User: The target is a bacterial dihydrofolate reductase, and the binder is a nanobody.

Target sequence: MSEIVLVVAIADNGVIGRRGAIPWHISEDLKRFKALTLGHTIVMGRKTWDSLPKKPLPGRVNVVVTRQTDWQAEGAITASSLGKATAGTSGTVMVIGGAEIYERALPLASRIELTEVHKAFDGDARFELDRTGWHETAREDHVTPDGLRYSYVTLTR

Starting design: EVQLVESGGGLVQPGRSLTLSCAASGFTESIDFMGWYRQAPGKQRELVAAIFPGGTYYADSVKGRFTISRDNAKNSIYLQMNSLRPEDTALYYCAAYVVRTEKEYWGQGTQVTVSS

In silico complex, binder last:
């Protein structure tokens, strides 16, 4: 059975996105995202796929969950459900968004690689993470050169 | 300098087996992702099987029939293809991705034709 891991950055007010993009810029978090996801299967919704600056993300098996039976894109594996998205992979599957896909994956996940962005941001995509039952096993606190505070947090169960 | 060289393709009858090999040479960095893609005439290139630190992937159309394996000492991957069908006919490419340099590499391809 595949391990399911969420990779997500969440602002103080629950925002994860705005108009198909991340409303903050933390270059170290982009490097961390790459490091966590390279060499893995990544699972995302269609809106997240559309937002990628490069499609597919190289060095990763790119899986897009959509109910649109006629949707396809070069470099993407299309799956009609999260279950089908994970069925082809042995090992770890990294779920990278958006909100709907995180919500579907959370009950199945054993680990969350969370970036806490310690500021409220305007946004139209939110993910409310209920940490009940999760154990914090790692925390690293950081600050950008311009003073934005953020933390890398590993949650397991 | 840096090369991926596929071998093992050919013409076979339905129901038979083939083993594809891909030898990687000239790499100075570790290869993190290796995989087999295929492209049939008039179709998009599709990922067939991949091997990476997080595990393996198999396309639904080949799961249970194809097995990918890797020999790190020889810097090679293999695709064991059993119970071949006419729809497996395609040009098969080996691909590699090196995380440290962020470079993607492709072989020239080896033809697999499944026909009576």
């Amino acid at each position: 059975m595949s391990e399911i891991v969420l990779v997500v950055a969440i602002a103080d007010n629950g925002v994860i996105g705005r108009r198909g993009a991340i409303p903050w810029h933390i270059s170290e978090d982009l490097k961390r995202f790459k490091a966590l996801t390279l060499g893995h299967t990544i699972v995302m919704g269609r809106k997240t796929w559309d937002s990628l600056p490069k499609k597919p993300l190289p060095g990763r098996v790119n899986v897009v969950v959509t109910r649109q039976t006629d949707w396809q894109a070069e470099g993407a594996i299309t799956a009609s459900s999260l279950g089908k998205a994970t069925a082809g992979t042995s090992g770890t599957v990294m779920v990278i968004g958006g909100a709907e896909i995180y919500e579907r994956a959370l009950p199945l996940a054993s680990r969350i690689e969370l970036t806490e962005v310690h500021k409220a941001f305007d946004g139209d995509a939110r993910f409310e993470l209920d940490r009940t039952g999760w154990h914090e096993t790692a925390r690293e606190d950081h600050v950008t050169p311009d003073g934005l505070r953020y933390s890398y947090v590993t949650l397991t169960r | 300098e840096v090369q991926l060289v596929e071998s093992g393709g050919g013409l076979v009858q339905p129901g038979r087996s083939l083993t594809l090999s891909c030898a990687a040479s000239g790499f100075t960095e570790s290869i993190d992702f290796m995989g087999w893609y295929r492209q049939a005439p008039g179709k998009q290139r599709e990922l067939v099987a991949a091997i990476f630190p997080g595990g393996t992937y198999y396309a639904d159309s080949v799961k249970g029939r194809f097995t990918i394996s890797r020999d790190n000492a020889k810097n090679s991957i293999y695709l064991q293809m059993n119970s071949l069908r006419p729809e497996d006919t395609a040009l098969y490419y080996c691909a590699a991705y090196v995380v440290r340099t962020e470079k993607e590499y492709w072989g020239q391809g080896t033809q697999v034709t499944v026909s009576s």

How does this design sit on the target?

Reply: Its CDR2 runs alongside two target loops, with binder residues Gly54, Thr56 and Tyr58 making backbone hydrogen bonds to target Gly39, Thr92, Ser90 and Gly88. Binder Phe33, Leu47, Phe52 and Tyr57 gather around target Val61. In CDR3, Tyr97 lies against target Leu38, Pro58 and Gly59, and Glu102 forms a salt bridge with target Lys34. Numbering runs sequentially along each chain and follows no antibody scheme. All structures and binding changes here are computed by a model, not measured.

User: What does the first candidate, F52L+G54D, do?

Reply: F52L+G54D gives a predicted gain and becomes the best design so far. In CDR2, Leu52 touches target Gly39, His40 and Val61, as the phenylalanine does. Asp54 trades glycine's backbone bonds for side-chain hydrogen bonds to target His40 and Thr92, and rests against Gly91. A short polar side chain plausibly suits these polar neighbours, but the changes arrive together, so neither can take the credit alone.

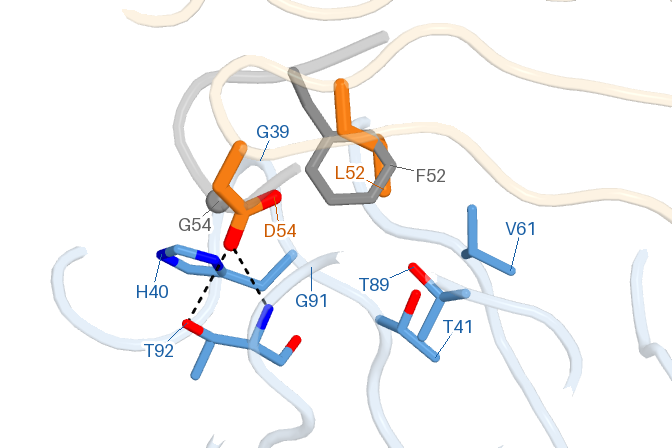
F52L+G54D, with old side chains in gray, new ones in orange, and target residues including Gly39, His40, Val61 and Thr92 in blue. In every panel, a dashed line is a polar contact in that particular model; the discussion ignores those that don't recur across predictions.

User: What about Y57H, further along CDR2?

Reply: Y57H is superior by the score and is carried forward. Tyrosine here contacts target Thr41, Val61, Val63, Ile77, Gly88 and Thr89. Histidine keeps all but Val63 and adds a hydrogen bond to Thr41, which may compensate for its smaller ring. Binder Arg45 also picks up a hydrogen bond to target Glu74.

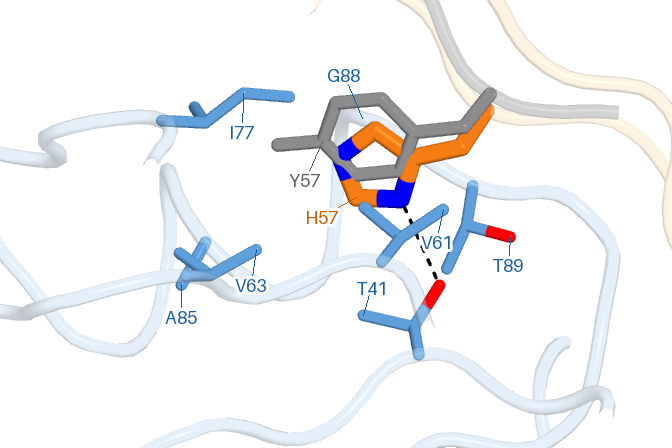
Y57H among target Thr41, Val61, Val63 and Ile77.

User: And T56Q, next door?

Reply: T56Q scores about the same, so Thr56 stays. Both residues bond to target Thr89 and Ser90 through their own backbone, which probably explains why the side chain matters little.

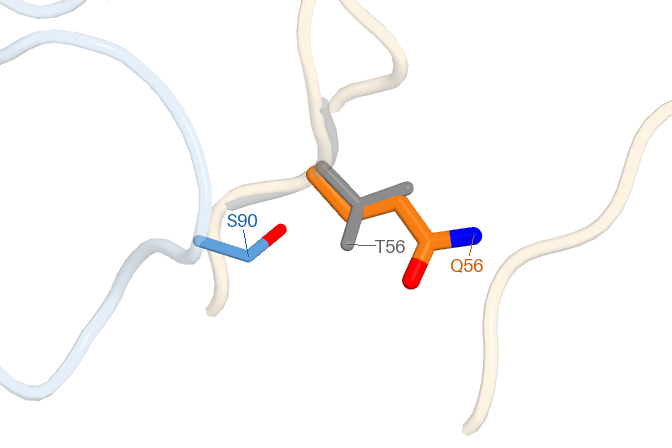
T56Q beside target Ser90.

User: How does D32L in CDR1 fare?

Reply: D32L brings a predicted gain and joins the best design so far. The aspartate has no steady contact with the target, whereas leucine reaches target Leu38 and Gly39. The likely benefit is that a nonpolar side chain can cover Leu38, a poor partner for a carboxylate.

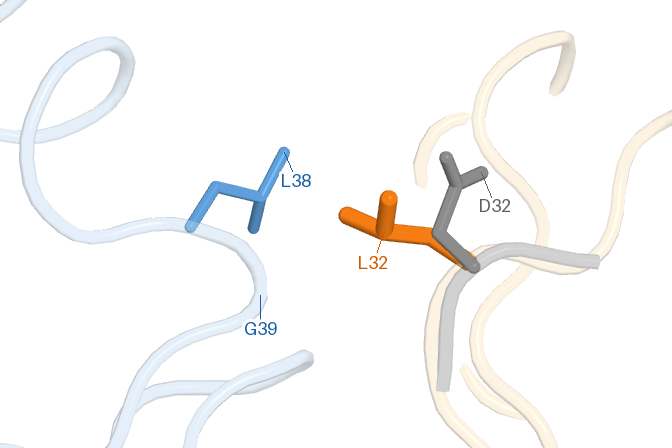
D32L with target Leu38 and Gly39.

User: What happens with D54T?

Reply: D54T leaves the score essentially level, and Asp54 is retained. Threonine gives up the hydrogen bonds to target His40 and Thr92 and only grazes that area. Since this costs so little, those bonds may be worth less than they appear, perhaps because polar groups must shed water to form them.

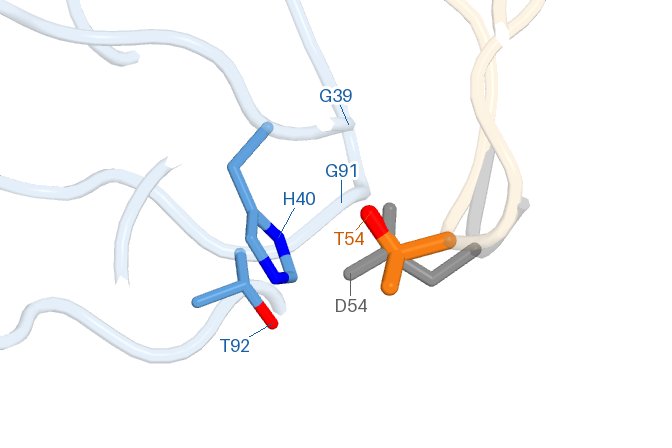
D54T near target Gly39, His40, Gly91 and Thr92.

User: What does Y97L do in CDR3?

Reply: Y97L causes a large predicted loss and is set aside. Leucine still meets target Pro58 and Gly59 but lacks tyrosine's contact with Leu38. The long, flat aromatic side chain seems to span this patch in a way that a shorter, branched one cannot.

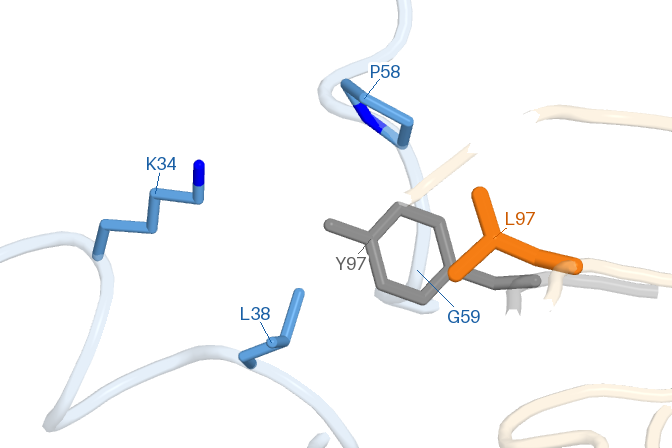
Y97L with target Lys34, Leu38, Pro58 and Gly59.

User: And Y58F, back in CDR2?

Reply: With Y58F the score hardly moves, so Tyr58 remains. Either residue makes the same backbone hydrogen bond with target Gly88, suggesting that the hydroxyl contributes little.

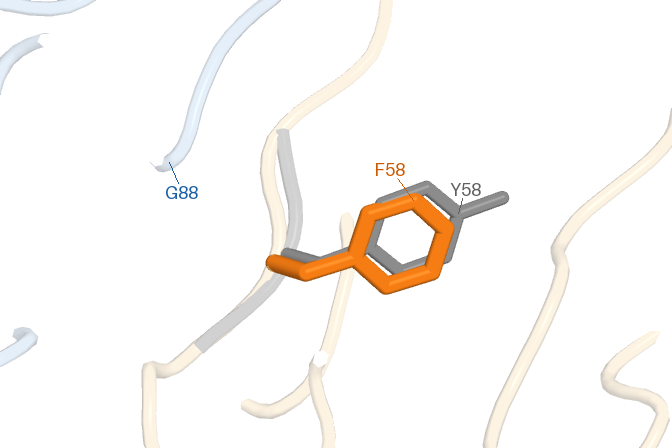
Y58F beside target Gly88.

User: How does the L52Y candidate compare?

Reply: L52Y is far inferior by the score, and Leu52 stays. Tyrosine keeps leucine's contacts with target Gly39, His40 and Val61 and even adds a hydrogen bond to Thr41. However, binder Pro53 loses touch with target Gly39, and binder Asp54 with target Gly91. The bulkier side chain may displace the CDR2 turn, costing more than the new bond returns.

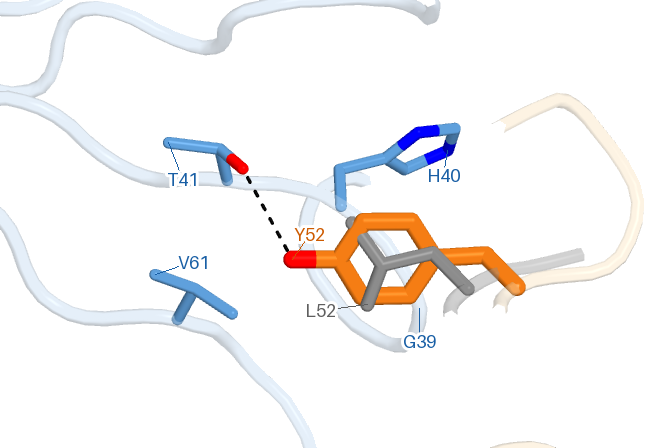
L52Y among target Gly39, His40, Thr41 and Val61.

User: What about Y97V?

Reply: The result of Y97V is a predicted loss, so Tyr97 is kept. Valine touches only target Gly59, giving up Leu38 and Pro58, presumably because it is too short. The contacts do not explain why it suffers less than leucine.

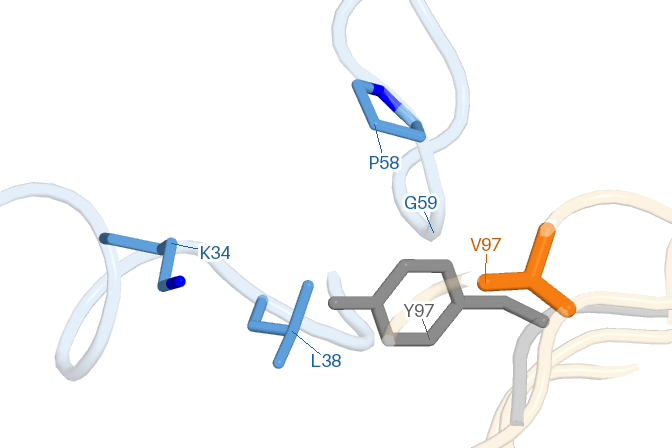
Y97V with target Lys34, Leu38, Pro58 and Gly59.

User: What comes of D54R?

Reply: D54R is inferior by the score and is dropped. Arginine loses the hydrogen bonds to target His40 and Thr92 and brings a positive charge close to target Arg111. Binder Leu52 also loses contact with target His40 and Val61. Because threonine forfeits the same bonds without a clear penalty, charge repulsion or bulk is the likelier cause.

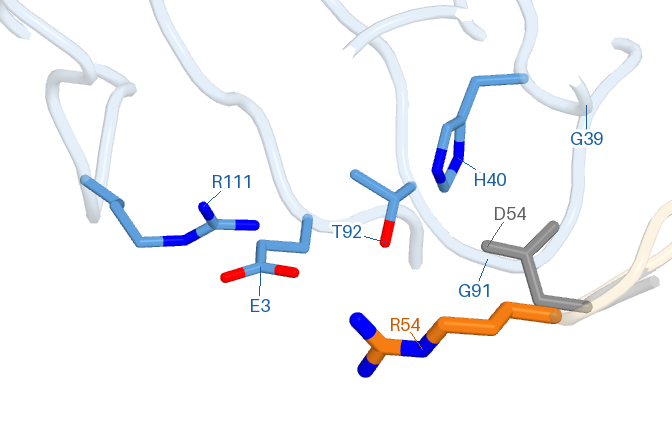
D54R near target Glu3, His40, Thr92 and Arg111.

User: How does T56Q fare now that Leu32 is present?

Reply: T56Q again makes no appreciable difference, and threonine stays. The backbone bonds to target Thr89 and Ser90 persist with glutamine, consistent with a position that works mainly through its main chain.

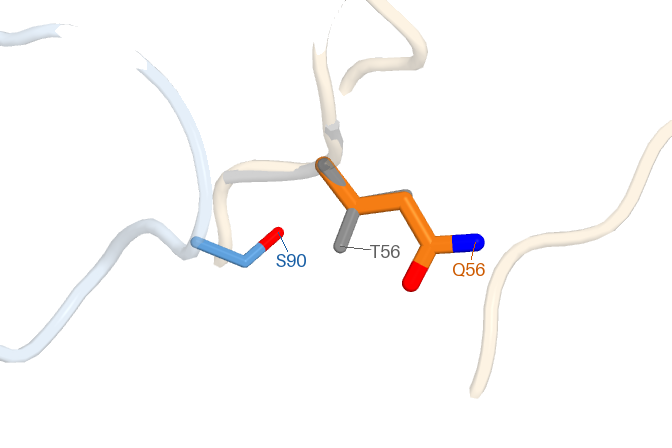
T56Q next to target Ser90.

User: And Y97H?

Reply: Y97H produces a predicted loss and is not kept. Histidine merely brushes target Gly59 and misses Leu38 and Pro58, and contacts gained elsewhere do not make up for it. A ring alone appears insufficient here when it is smaller and more polar than tyrosine's.

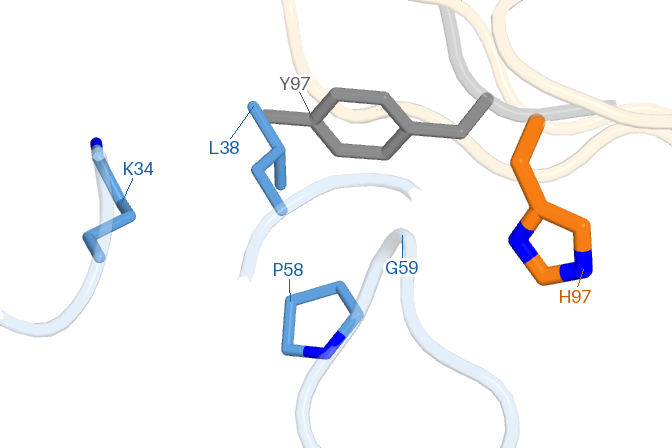
Y97H with target Lys34, Leu38, Pro58 and Gly59.

User: What does H57Y do?

Reply: H57Y is superior by the score, so tyrosine returns to the best design so far. It lies against target Val61, Ile77 and Gly88, without histidine's hydrogen bond to Thr41 or contact with Thr89. Meanwhile, binder Thr56 gains a side-chain hydrogen bond to target Ser90.

The opposite change also scores as a gain, in a background that differs only at binder position 32. The contacts do not explain this reversal, which may reflect context or variation between predictions, so neither ring can be called generally preferable.

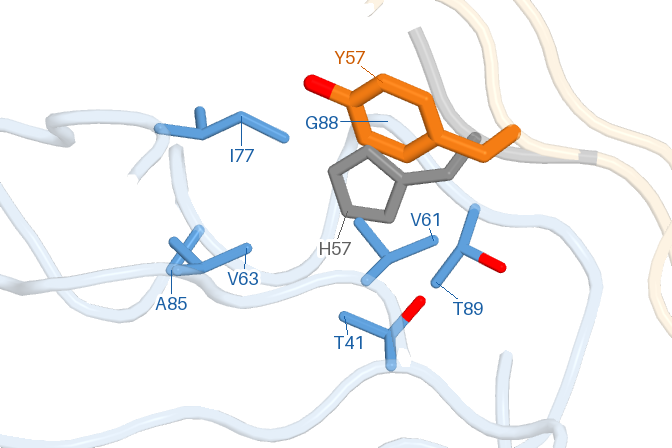
H57Y among target Thr41, Val61, Ile77 and Gly88.

User: What about F33L in CDR1?

Reply: F33L comes out about even, and Phe33 stays. Contact shifts from target Val61 with phenylalanine to target Gly59 with leucine. Either hydrophobic side chain seems able to find a resting place on this surface.

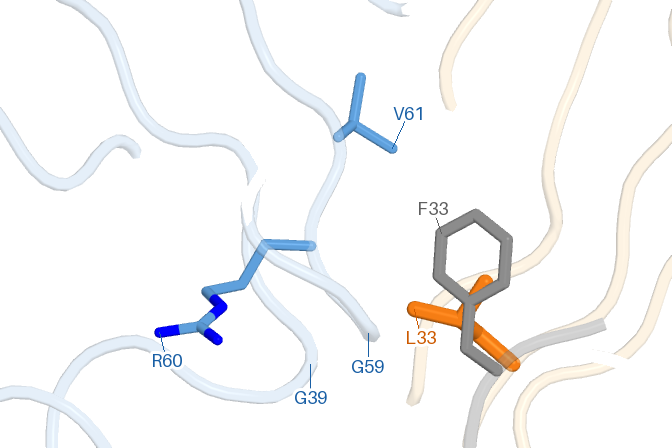
F33L near target Gly39, Gly59, Arg60 and Val61.

User: How does P53G in CDR2 turn out?

Reply: P53G yields a predicted gain and is carried forward. Proline simply leans on target Gly39, while glycine forms a backbone hydrogen bond with it. Glycine has the amide hydrogen that proline lacks and allows more backbone shapes, so it may let the turn settle closer. In keeping with that, binder Leu52 regains contact with target Gly39, and binder Asp54 nestles against target Thr92.

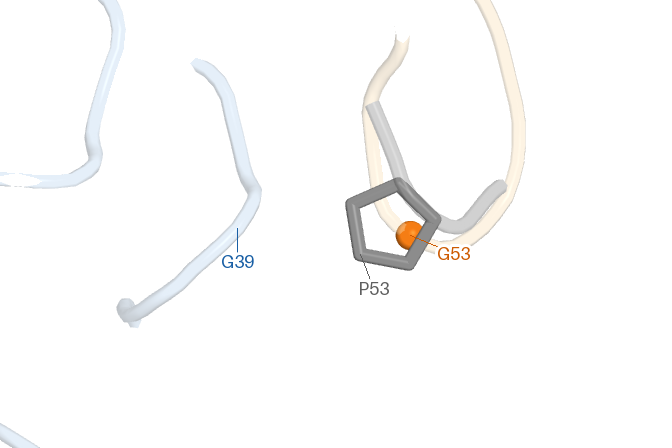
P53G beside target Gly39.

User: And Y57L?

Reply: Y57L leads to a large predicted loss, so Tyr57 remains. Leucine keeps target Val61 and Ile77 and exchanges Gly88 for Thr41 and Thr89. Elsewhere some contacts form and others break, including that of binder Phe33 with target Gly59. This does not account for so large a drop, but since tyrosine and histidine both do well here, a flat ring may be what matters.

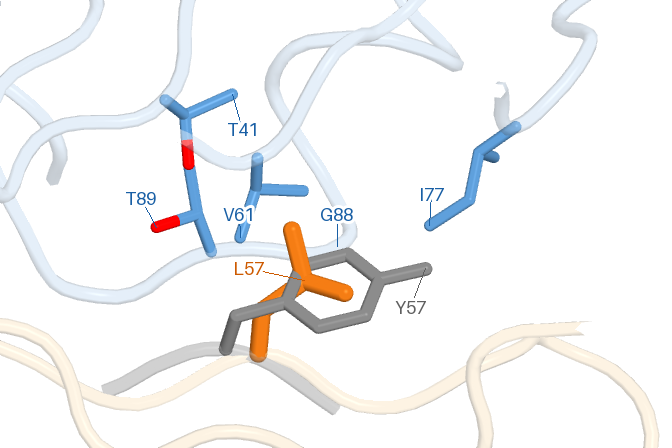
Y57L among target Thr41, Val61, Ile77, Gly88 and Thr89.

User: Which candidate is best overall?

Reply: It is the one carrying D32L+F52L+P53G+G54D. It is far superior to the starting design by the score, and its interface is predicted with confidence.

Final design: EVQLVESGGGLVQPGRSLTLSCAASGFTESILFMGWYRQAPGKQRELVAAILGDGTYYADSVKGRFTISRDNAKNSIYLQMNSLRPEDTALYYCAAYVVRTEKEYWGQGTQVTVSS

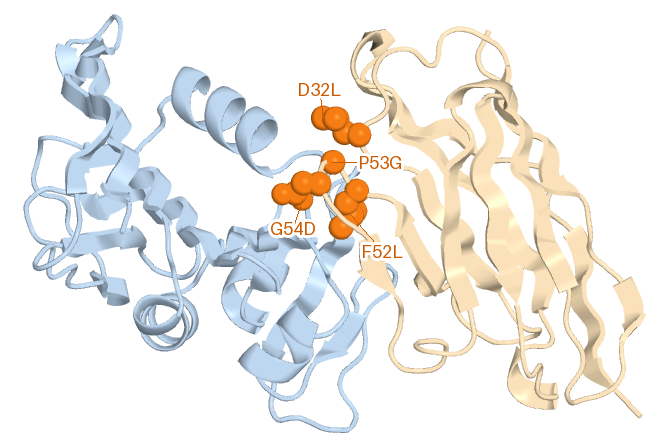
The whole final complex, with the target in pale blue, the binder in pale orange, and side chains that differ from the start as orange spheres.

User: What does this target want from a binder?

Reply: The predictions favor a CDR2 whose backbone pairs with the target's loops, joining binder position 53 to target Gly39, 56 to Ser90, and 58 to Gly88. The turn does best with a compact leucine at 52, glycine at 53, and a short polar residue, aspartate or threonine, at 54.

Around it, they favor side chains that cover the target's nonpolar patches: binder Leu32 on target Leu38, a tyrosine or histidine ring at 57 over target Val61 and Ile77, and binder Tyr97 across target Leu38, Pro58 and Gly59. The salt bridge from binder Glu102 to target Lys34 is also in the final model, though no candidate tests it. There is some freedom elsewhere in the binder, with leucine tolerated at 33, glutamine at 56 and phenylalanine at 58.

The predictions argue against tyrosine at 52, arginine at 54 near target Arg111, leucine at 57, and leucine, valine or histidine at 97.